# A nanobody against a putative PIN-family toxin

The target was a putative PIN-family toxin-antitoxin system toxin from unclassified Candidatus Omnitrophota, possibly just one domain of it: MKAAIDTNVIVSGLIKSPSCRKVIRALEKKEFVAVVSPAIISELVGVISRPKFKGAINQEIASKIVYALKSQALLVRPSVKIDAIKADPDDNMFLEAAITAKANVIVSMDKHLLALVTFRNIPIVLPEEFLKRLHRACR

The starting nanobody was: QVQLVETGGGLVQPGGSLRLSCTASGFTIKGKVATWYRQAPGKQRELVAVINAEGTAANYTDSVRGRFTISRDNTKNMVYLQMNSLKPEDTAVYYCNVEGVESWGQGTQVTVSS

This is the structural model for those sequences.
């Protein structure tokens, strides 16, 4: 299963979210293939480096996740530009990566992405639904 | 002023139903994504349901899918949450939000108890 993971899922899992932490654990155990682009990696690194997250985030775990994404993820360099989300244009990079990689799912807690429900037959789901799909695929 | 007011909460038995309403004033919800969140004691606010600007598509957290329905009425400037087959784990304060609004209403308490 190939999944494009919104940075807010990773950041929330690094802080406290039980469902988002399970997504991070599934990534570490190689239970799915994360889809990333240089823009997505750059955003994640930038966000976890912000001072407001330093006290809330275990930096050792954050470094392991960034390393896992850089070494294990399917890296794509999208050539298409998508402008489906006007209110938060940065979210379009997850759609671009997902289309380019032919991802099976997009995982997000962002209302703009979730409001699309699907994008070109790629479902956009919350972390709990993703984990449910992941466990069904492993059976 | 920009304001969101949630109503329709209450005490209900497991298996019961409630309909929440969100009234927006000071701006129009037309053209904007609308969302319901909930917050149980000691937990972070979590997304429950989201509806696109046109009201043609909606997404839900897994625990409420098939039981809750988000809807909107752009002419009345309102967002709704129909909650069926309520469970004790649905007990929370429910908040609506609309794209571009940074403030929160007071929320409406939903308590599901036998």
């Amino acid at each position: 299963m190939k999944a494009a993971i919104d940075t807010n899922v990773i950041v929330s899992g690094l802080i406290k979210s039980p469902s988002c932490r399970k997504v991070i654990r599934a990534l570490e155990k190689k239970e799915f293939v994360a889809v990333v682009s240089p823009a997505i990696i750059s955003e994640l690194v930038g966000v976890i480096s912000r001072p407001k997250f330093k006290g809330a985030i275990n930096q050792e775990i954050a470094s392991k996740i960034v390393y896992a994404l850089k070494s294990q993820a399917l890296l794509v360099r999208p050539s298409v530009k998508i402008d489906a989300i006007k209110a938060d244009p940065d979210d379009n990079m997850f759609l671009e990566a997902a289309i380019t990689a032919k991802a099976n799912v997009i995982v997000s807690m962002d209302k703009h992405l979730l409001a699309l429900v699907t994008f070109r037959n790629i479902p956009i789901v919350l972390p709990e639904e993703f984990l449910k799909r992941l466990h069904r695929a492993c059976r | 002023q920009v304001q969101l007011v949630e109503t329709g909460g209450g005490l209900v038995q497991p298996g019961g139903s409630l309909r929440l309403s969100c009234t927006a004033s000071g701006f129009t919800i037309k053209g904007k994504v609308a969302t319901w969140y909930r917050q149980a004691p000691g937990k972070q606010r979590e997304l429950v349901a989201v509806i696109n600007a046109e009201g043609t598509a909606a997404n839900y957290t897994d625990s409420v899918r098939g039981r809750f329905t988000i809807s909107r009425d752009n002419t009345k400037n309102m967002v709704y949450l129909q909650m069926n087959s309520l469970k004790p784990e649905d007990t929370a304060v429910y908040y609506c939000n609309v794209e571009g609004v940074e403030s929160w209403g007071q929320g409406t308490q939903v308590t599901v108890s036998s």

The site centred on the target's helical stretch from Lys111 to Leu116, along with loop residue Val117, strand residue Ile124 and a helix carrying Glu128, Glu129 and Lys132. Numbering runs sequentially along each chain, not by an antibody scheme.

Nothing here was measured: every structure and every effect on binding was computed. Each mutant was compared with the template, meaning the best design up to that point. All the substitutions were in the nanobody.

## The face against the target's helix

We began with valine 50 to threonine and valine 98 to leucine. Val50, in CDR2, lay against the target's Lys111, Leu114 and Ala115, while Val98, in CDR3, only grazed Lys111. The pair probably impaired binding. The mutant had no reliable pose, so its contacts could not be read. Threonine keeps valine's shape but adds a hydroxyl, which may have suited that largely nonpolar patch poorly.

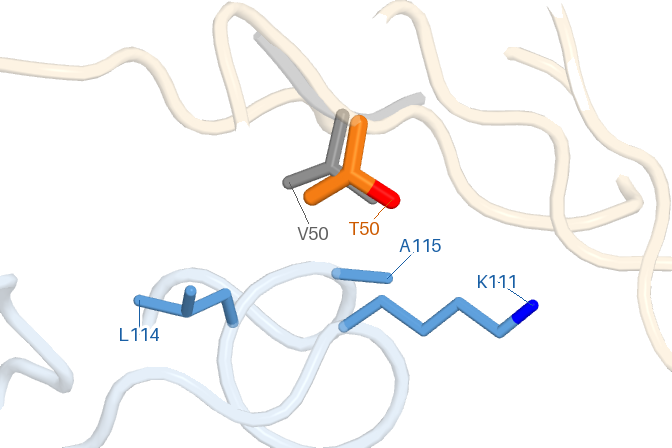
Valine 50 to threonine beside Lys111, Leu114 and Ala115, with the old side chain gray, the new one orange and target residues blue. Only one of the repeated predictions is pictured each time, with dashes for its possible hydrogen bonds; some don't hold up in repeat predictions, and the text doesn't count them.

Next came valine 50 to isoleucine, on the same patch, with glutamate 99 to aspartate. Glu99, in CDR3, touched the target's Ala87 and hydrogen-bonded to its His112. When these were introduced, predicted binding declined, again without a dependable pose. Isoleucine might have crowded the patch, or the shorter aspartate might have fallen short of His112.

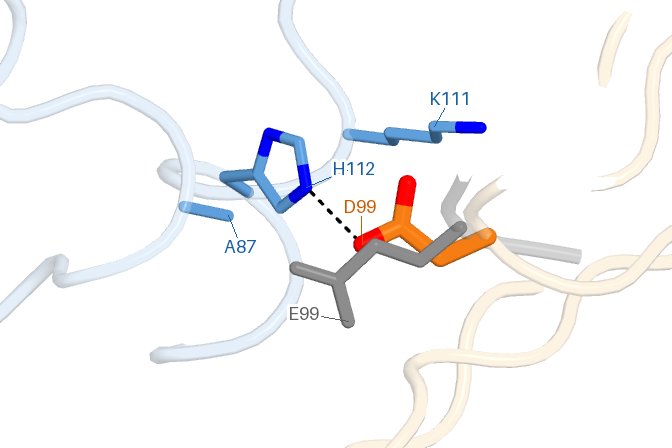
Glutamate 99 to aspartate, with the target's Ala87, Lys111 and His112.

Alanine 58 to leucine and asparagine 97 to tyrosine changed two marginal contacts, with the target's Val117 and Lys111 respectively. They greatly weakened modelled binding, and no placement could be trusted. Both added bulk, perhaps more than there was room for.

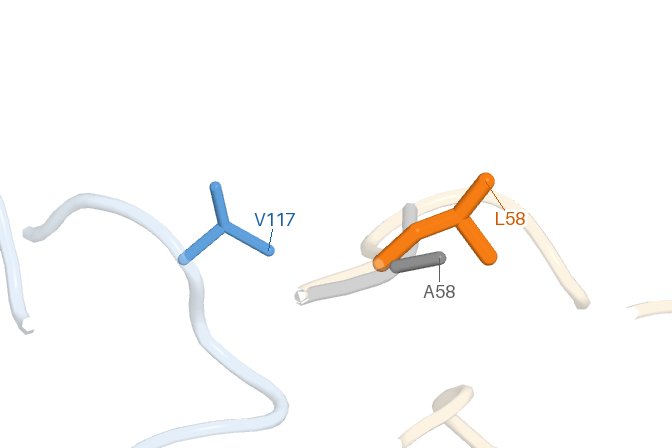
Alanine 58 to leucine near the target's Val117, laid onto the template's pose.

## CDR2 and its neighbours

Asparagine 59 to threonine was paired with glutamate 99 to proline. Asn59 rested on the target's Leu114 and hydrogen-bonded to the backbone of Leu114 and Ile124, while Glu99 held His112. This mutant probably bound far more weakly, and its pose was uncertain. An asparagine amide can both donate and accept hydrogen bonds, in a geometry threonine is unlikely to copy. Proline could also have distorted CDR3.

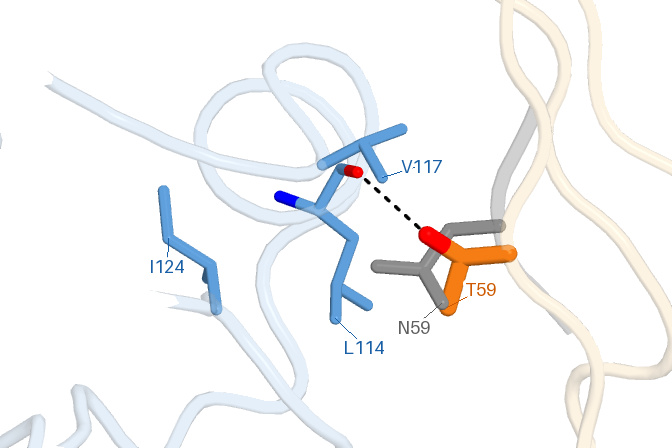
Asparagine 59 to threonine, with the target's Leu114, Val117 and Ile124.

Valine 50 to methionine and alanine 58 to isoleucine enlarged one residue facing Leu114 and Ala115 on the target and another at the edge of its Val117. With both in place, predicted binding dropped sharply and no convincing complex formed. Extra hydrophobic surface helps only where it fits, and here it may not have.

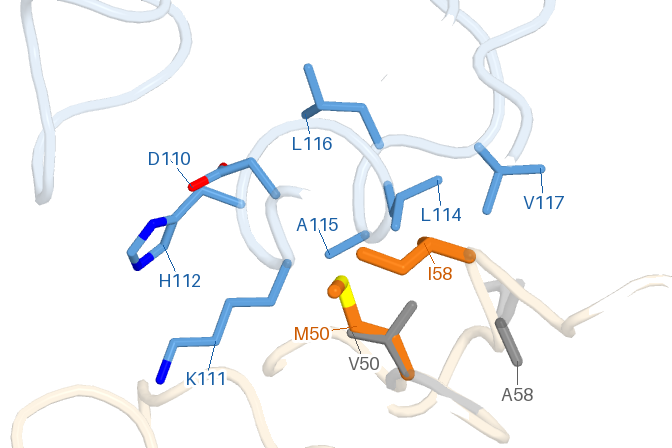
Valine 50 to methionine and alanine 58 to isoleucine, laid onto the template's pose beside target residues Asp110 to His112 and Leu114 to Val117.

We then came to threonine 35 to tyrosine, in CDR1, and asparagine 52 to leucine, in CDR2. The old residues just brushed the target's Lys111 and Ala115, respectively. The substitutions severely weakened computed binding and left the pose unresolved. A ring at 35 may have been too large, and leucine removed a polar group close to the target.

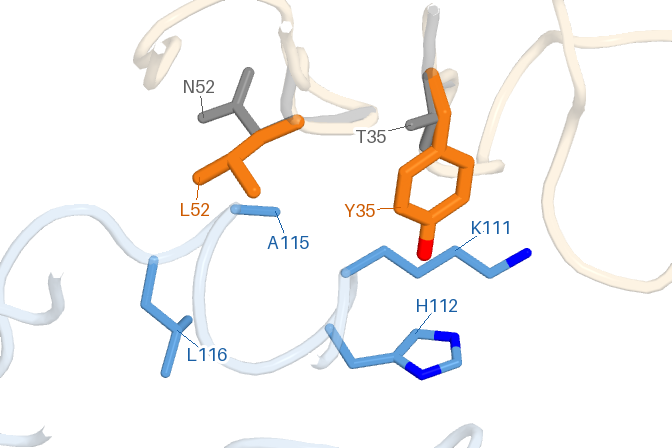
Threonine 35 to tyrosine and asparagine 52 to leucine, laid onto the template's pose near the target's Lys111, His112, Ala115 and Leu116.

Alanine 58 to glutamine, beside the target's Val117, came with asparagine 59 to methionine, at the backbone bonds to Leu114 and Ile124. Together they probably impaired binding badly, with no credible pose. Methionine cannot stand in for an amide, which would fit a need for those bonds, although glutamine might have contributed.

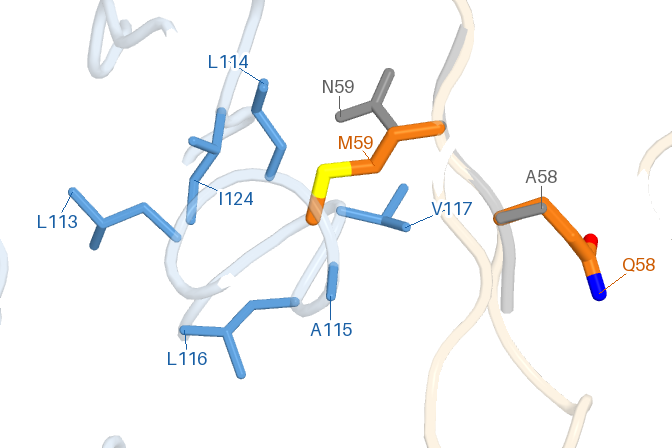
Asparagine 59 to methionine and alanine 58 to glutamine, laid onto the template's pose beside the target's Leu113 to Val117 and Ile124.

Glycine 55 to threonine and threonine 56 to proline altered two CDR2 residues that had no lasting contact with the target. When they were introduced, predicted binding improved, and this mutant became the template. Neither new residue made a steady contact either. However, the nanobody's Asn52 gained a hydrogen bond to the backbone of the target's Ala115, and its Asp62 came near the like-charged Glu128. Removing a flexible glycine and adding a proline may have steadied the loop and positioned Asn52, though the two effects could not be separated.

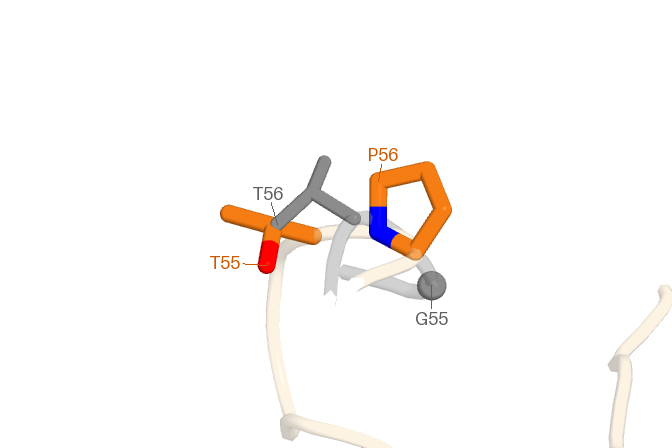
Glycine 55 to threonine and threonine 56 to proline, with no target residue close enough to be drawn.

## The three loops around Lys111 and Ala115

On the template now carrying Thr55 and Pro56, we saw alanine 34 to valine with glutamate 99 to histidine. Ala34 made no consistent target contact, and Glu99 still touched Ala87 and bonded to His112. The pair weakened predicted binding. His99 kept those same contacts and Val34 made none, so the contacts did not explain the loss.

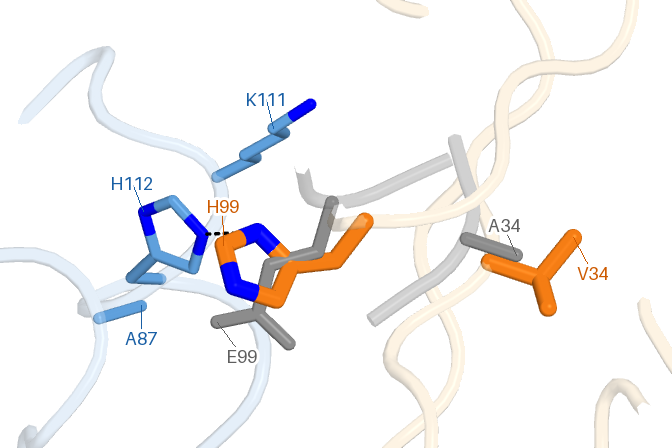
Glutamate 99 to histidine and alanine 34 to valine, with the target's Ala87, Lys111 and His112.

Asparagine 52 to threonine replaced the residue bonded to the target's Ala115 backbone, and valine 98 to leucine replaced one by then out of steady contact. The mutant probably bound much more weakly, and it could not be placed with confidence. Threonine is polar but may have lacked the reach for that bond. Leu98 had also appeared in an earlier weaker mutant, so it remained a suspect.

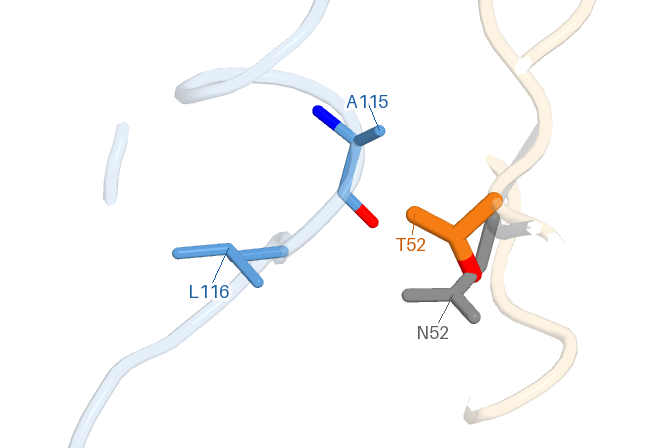
Asparagine 52 to threonine, laid onto the template's pose near the target's Ala115 and Leu116.

Threonine 35 to glutamine lengthened a side chain that skimmed the target's Lys111, while valine 50 to isoleucine added a carbon against Leu114 and Ala115. On their introduction, modelled binding fell steeply, with no reliable pose. Isoleucine 50 had now accompanied losses with two different partners, hinting at a tight fit there.

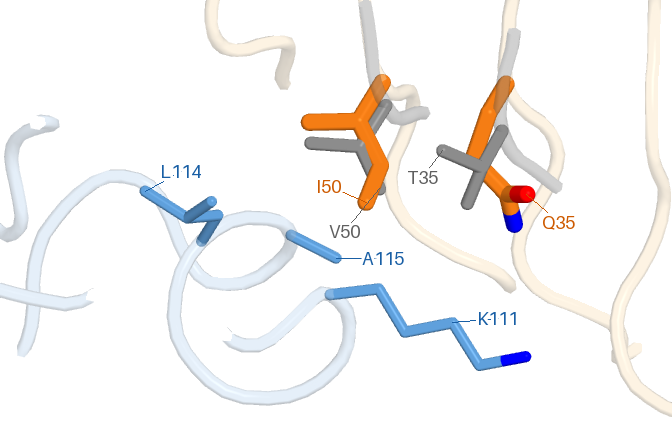
Valine 50 to isoleucine and threonine 35 to glutamine, with the target's Lys111, Leu114 and Ala115.

Asparagine 52 to histidine and asparagine 59 to arginine changed both amides that bonded to the target's backbone, at Ala115 and at Leu114 and Ile124. They greatly weakened predicted binding, and the pose was undetermined. Both replacements can form hydrogen bonds, so size and geometry seemed to matter beyond polarity alone.

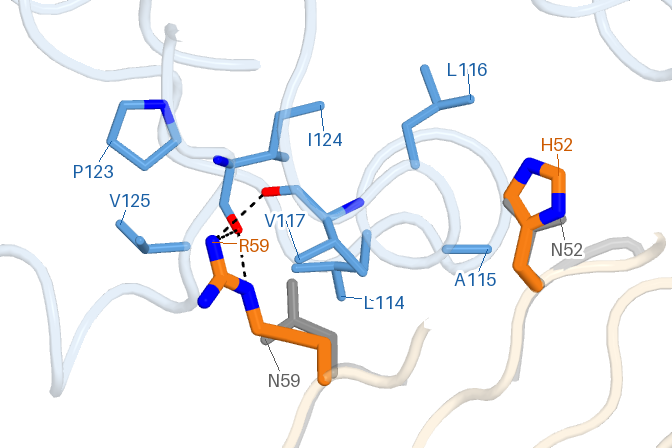
Asparagine 59 to arginine and asparagine 52 to histidine, with the target's Leu114 to Val117 and Pro123 to Val125.

Valine 50 to isoleucine returned with asparagine 52 to arginine, both at positions contacting the target's Ala115. This combination probably impaired binding severely and gave no trustworthy complex. A long, charged arginine would be hard to accommodate where a short amide met the backbone, and isoleucine may have added crowding.

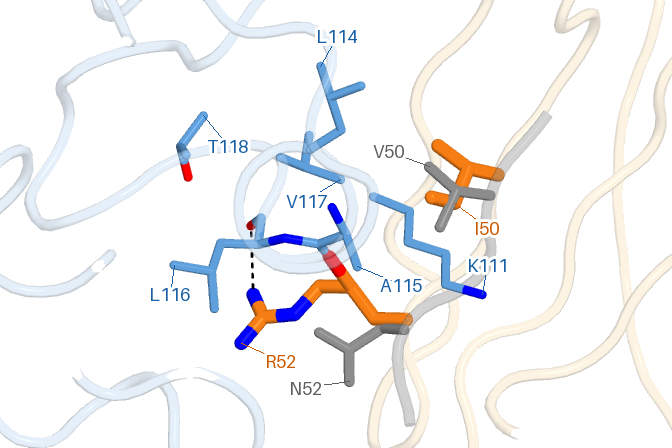
Valine 50 to isoleucine and asparagine 52 to arginine, with the target's Lys111 and Leu114 to Thr118.

Threonine 35 to arginine and isoleucine 51 to valine changed residues in glancing contact with the target's Lys111 and Ala115, respectively. With these added, computed binding declined heavily and the pose was in doubt. Arginine brought positive charge near a lysine but, like tyrosine and glutamine before it, was also larger than threonine. Trimming Ile51 could have loosened CDR2 as well.

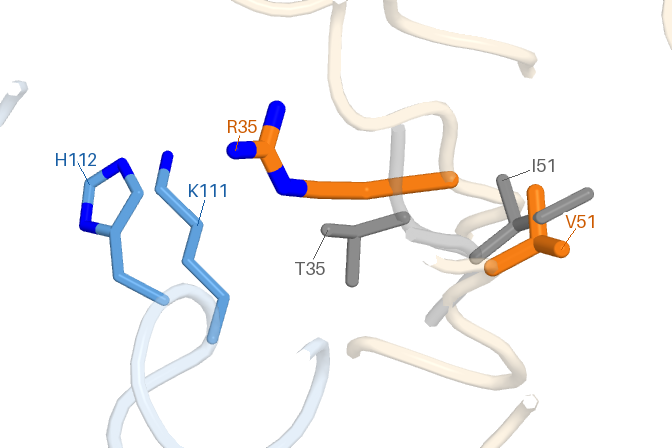
Threonine 35 to arginine and isoleucine 51 to valine, with the target's Lys111 and His112.

Valine 33 to proline, in CDR1, was combined with glutamate 99 to histidine. Val33 sat on the target's Ala115, and Glu99 engaged Ala87 and His112. The pair improved predicted binding and was carried into the template. Pro33 stayed on Ala115, while His99 now lay against Lys111 instead. The nanobody's Asn52 gained a second backbone bond, to Leu116, and its Arg65 formed a salt bridge with the target's Glu129. Proline may have firmed up CDR1 and helped the nanobody settle differently. Histidine 99 had accompanied a loss when paired with Val34, so its value may have depended on its partner; neither substitution was tried alone.

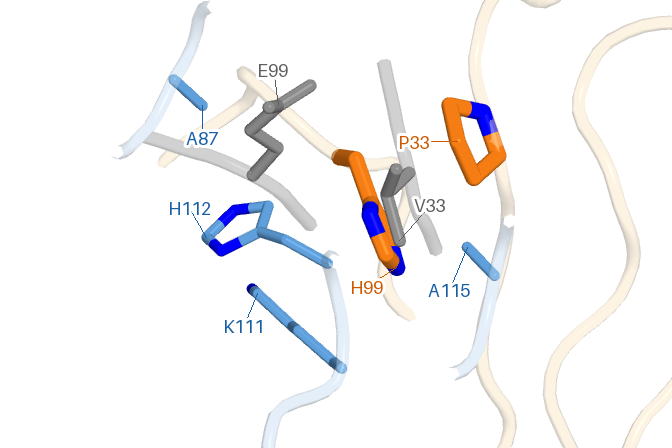
Glutamate 99 to histidine and valine 33 to proline, with the target's Ala87, Lys111, His112 and Ala115.

Asparagine 52 to tyrosine came with asparagine 97 to aspartate. In this template, Asn52 bonded to the target's backbone at Ala115 and Leu116, and Asn97 hydrogen-bonded to Lys111. The mutant probably bound far more weakly, and no dependable pose emerged. Aspartate could in principle pair with lysine, so the ring at 52 seemed the likelier cause, though this was not isolated.

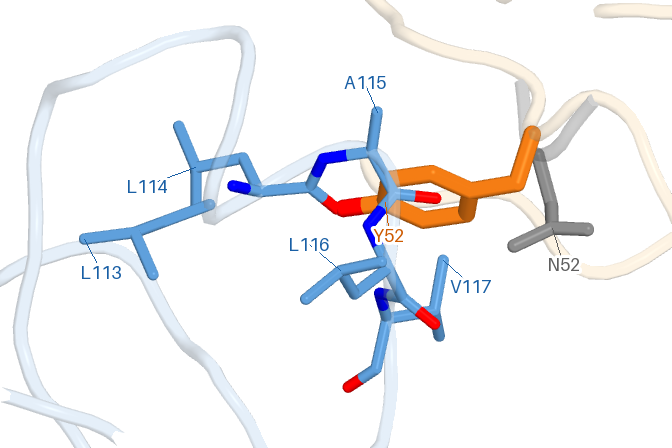
Asparagine 52 to tyrosine, laid onto the template's pose beside the target's Leu113 to Val117.

## The interface as a whole

The best design carried valine 33 to proline, glycine 55 to threonine, threonine 56 to proline and glutamate 99 to histidine: QVQLVETGGGLVQPGGSLRLSCTASGFTIKGKPATWYRQAPGKQRELVAVINAETPAANYTDSVRGRFTISRDNTKNMVYLQMNSLKPEDTAVYYCNVHGVESWGQGTQVTVSS

It was predicted to bind far better than the starting nanobody, although its modelled interface was only moderately certain.

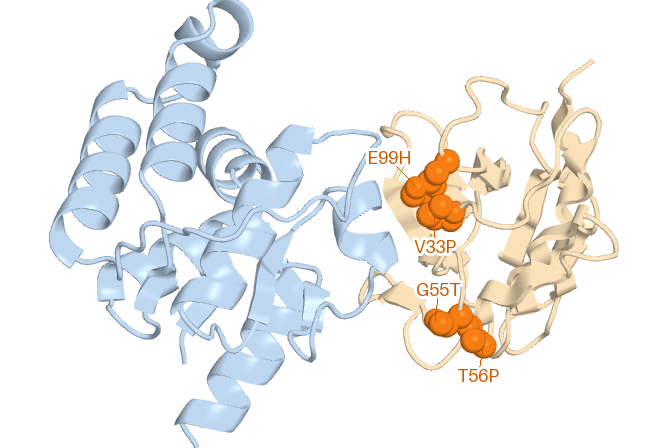
The whole final complex, with the target pale blue, the nanobody pale orange and side chains that differ from the start as orange spheres.

What did this target want? The predictions favored compact nonpolar side chains over its Leu114, Ala115 and Val117, supplied by the nanobody's Pro33, Val50 and Ala57. They favored asparagines at 52 and 59 to bond with the target's backbone, and every mutant replacing either fared much worse. The target's Lys111 was met by Leu47, Asn97 and His99. At the edge, framework residues Asp62 and Arg65 paired with the target's Lys132 and Glu129, although Asp62 also lay near the like-charged Glu128 and Glu129.

The predictions disfavored larger side chains at nanobody positions 35, 50 and 58, and a polar one at 50, with the caution that substitutions always came in pairs. Both predicted gains included a proline in a binding loop, at 56 or 33, whereas proline at 99 accompanied a large loss. Overall, the predictions favored keeping the small contact residues and the backbone-binding amides, and adjusting the loops that presented them.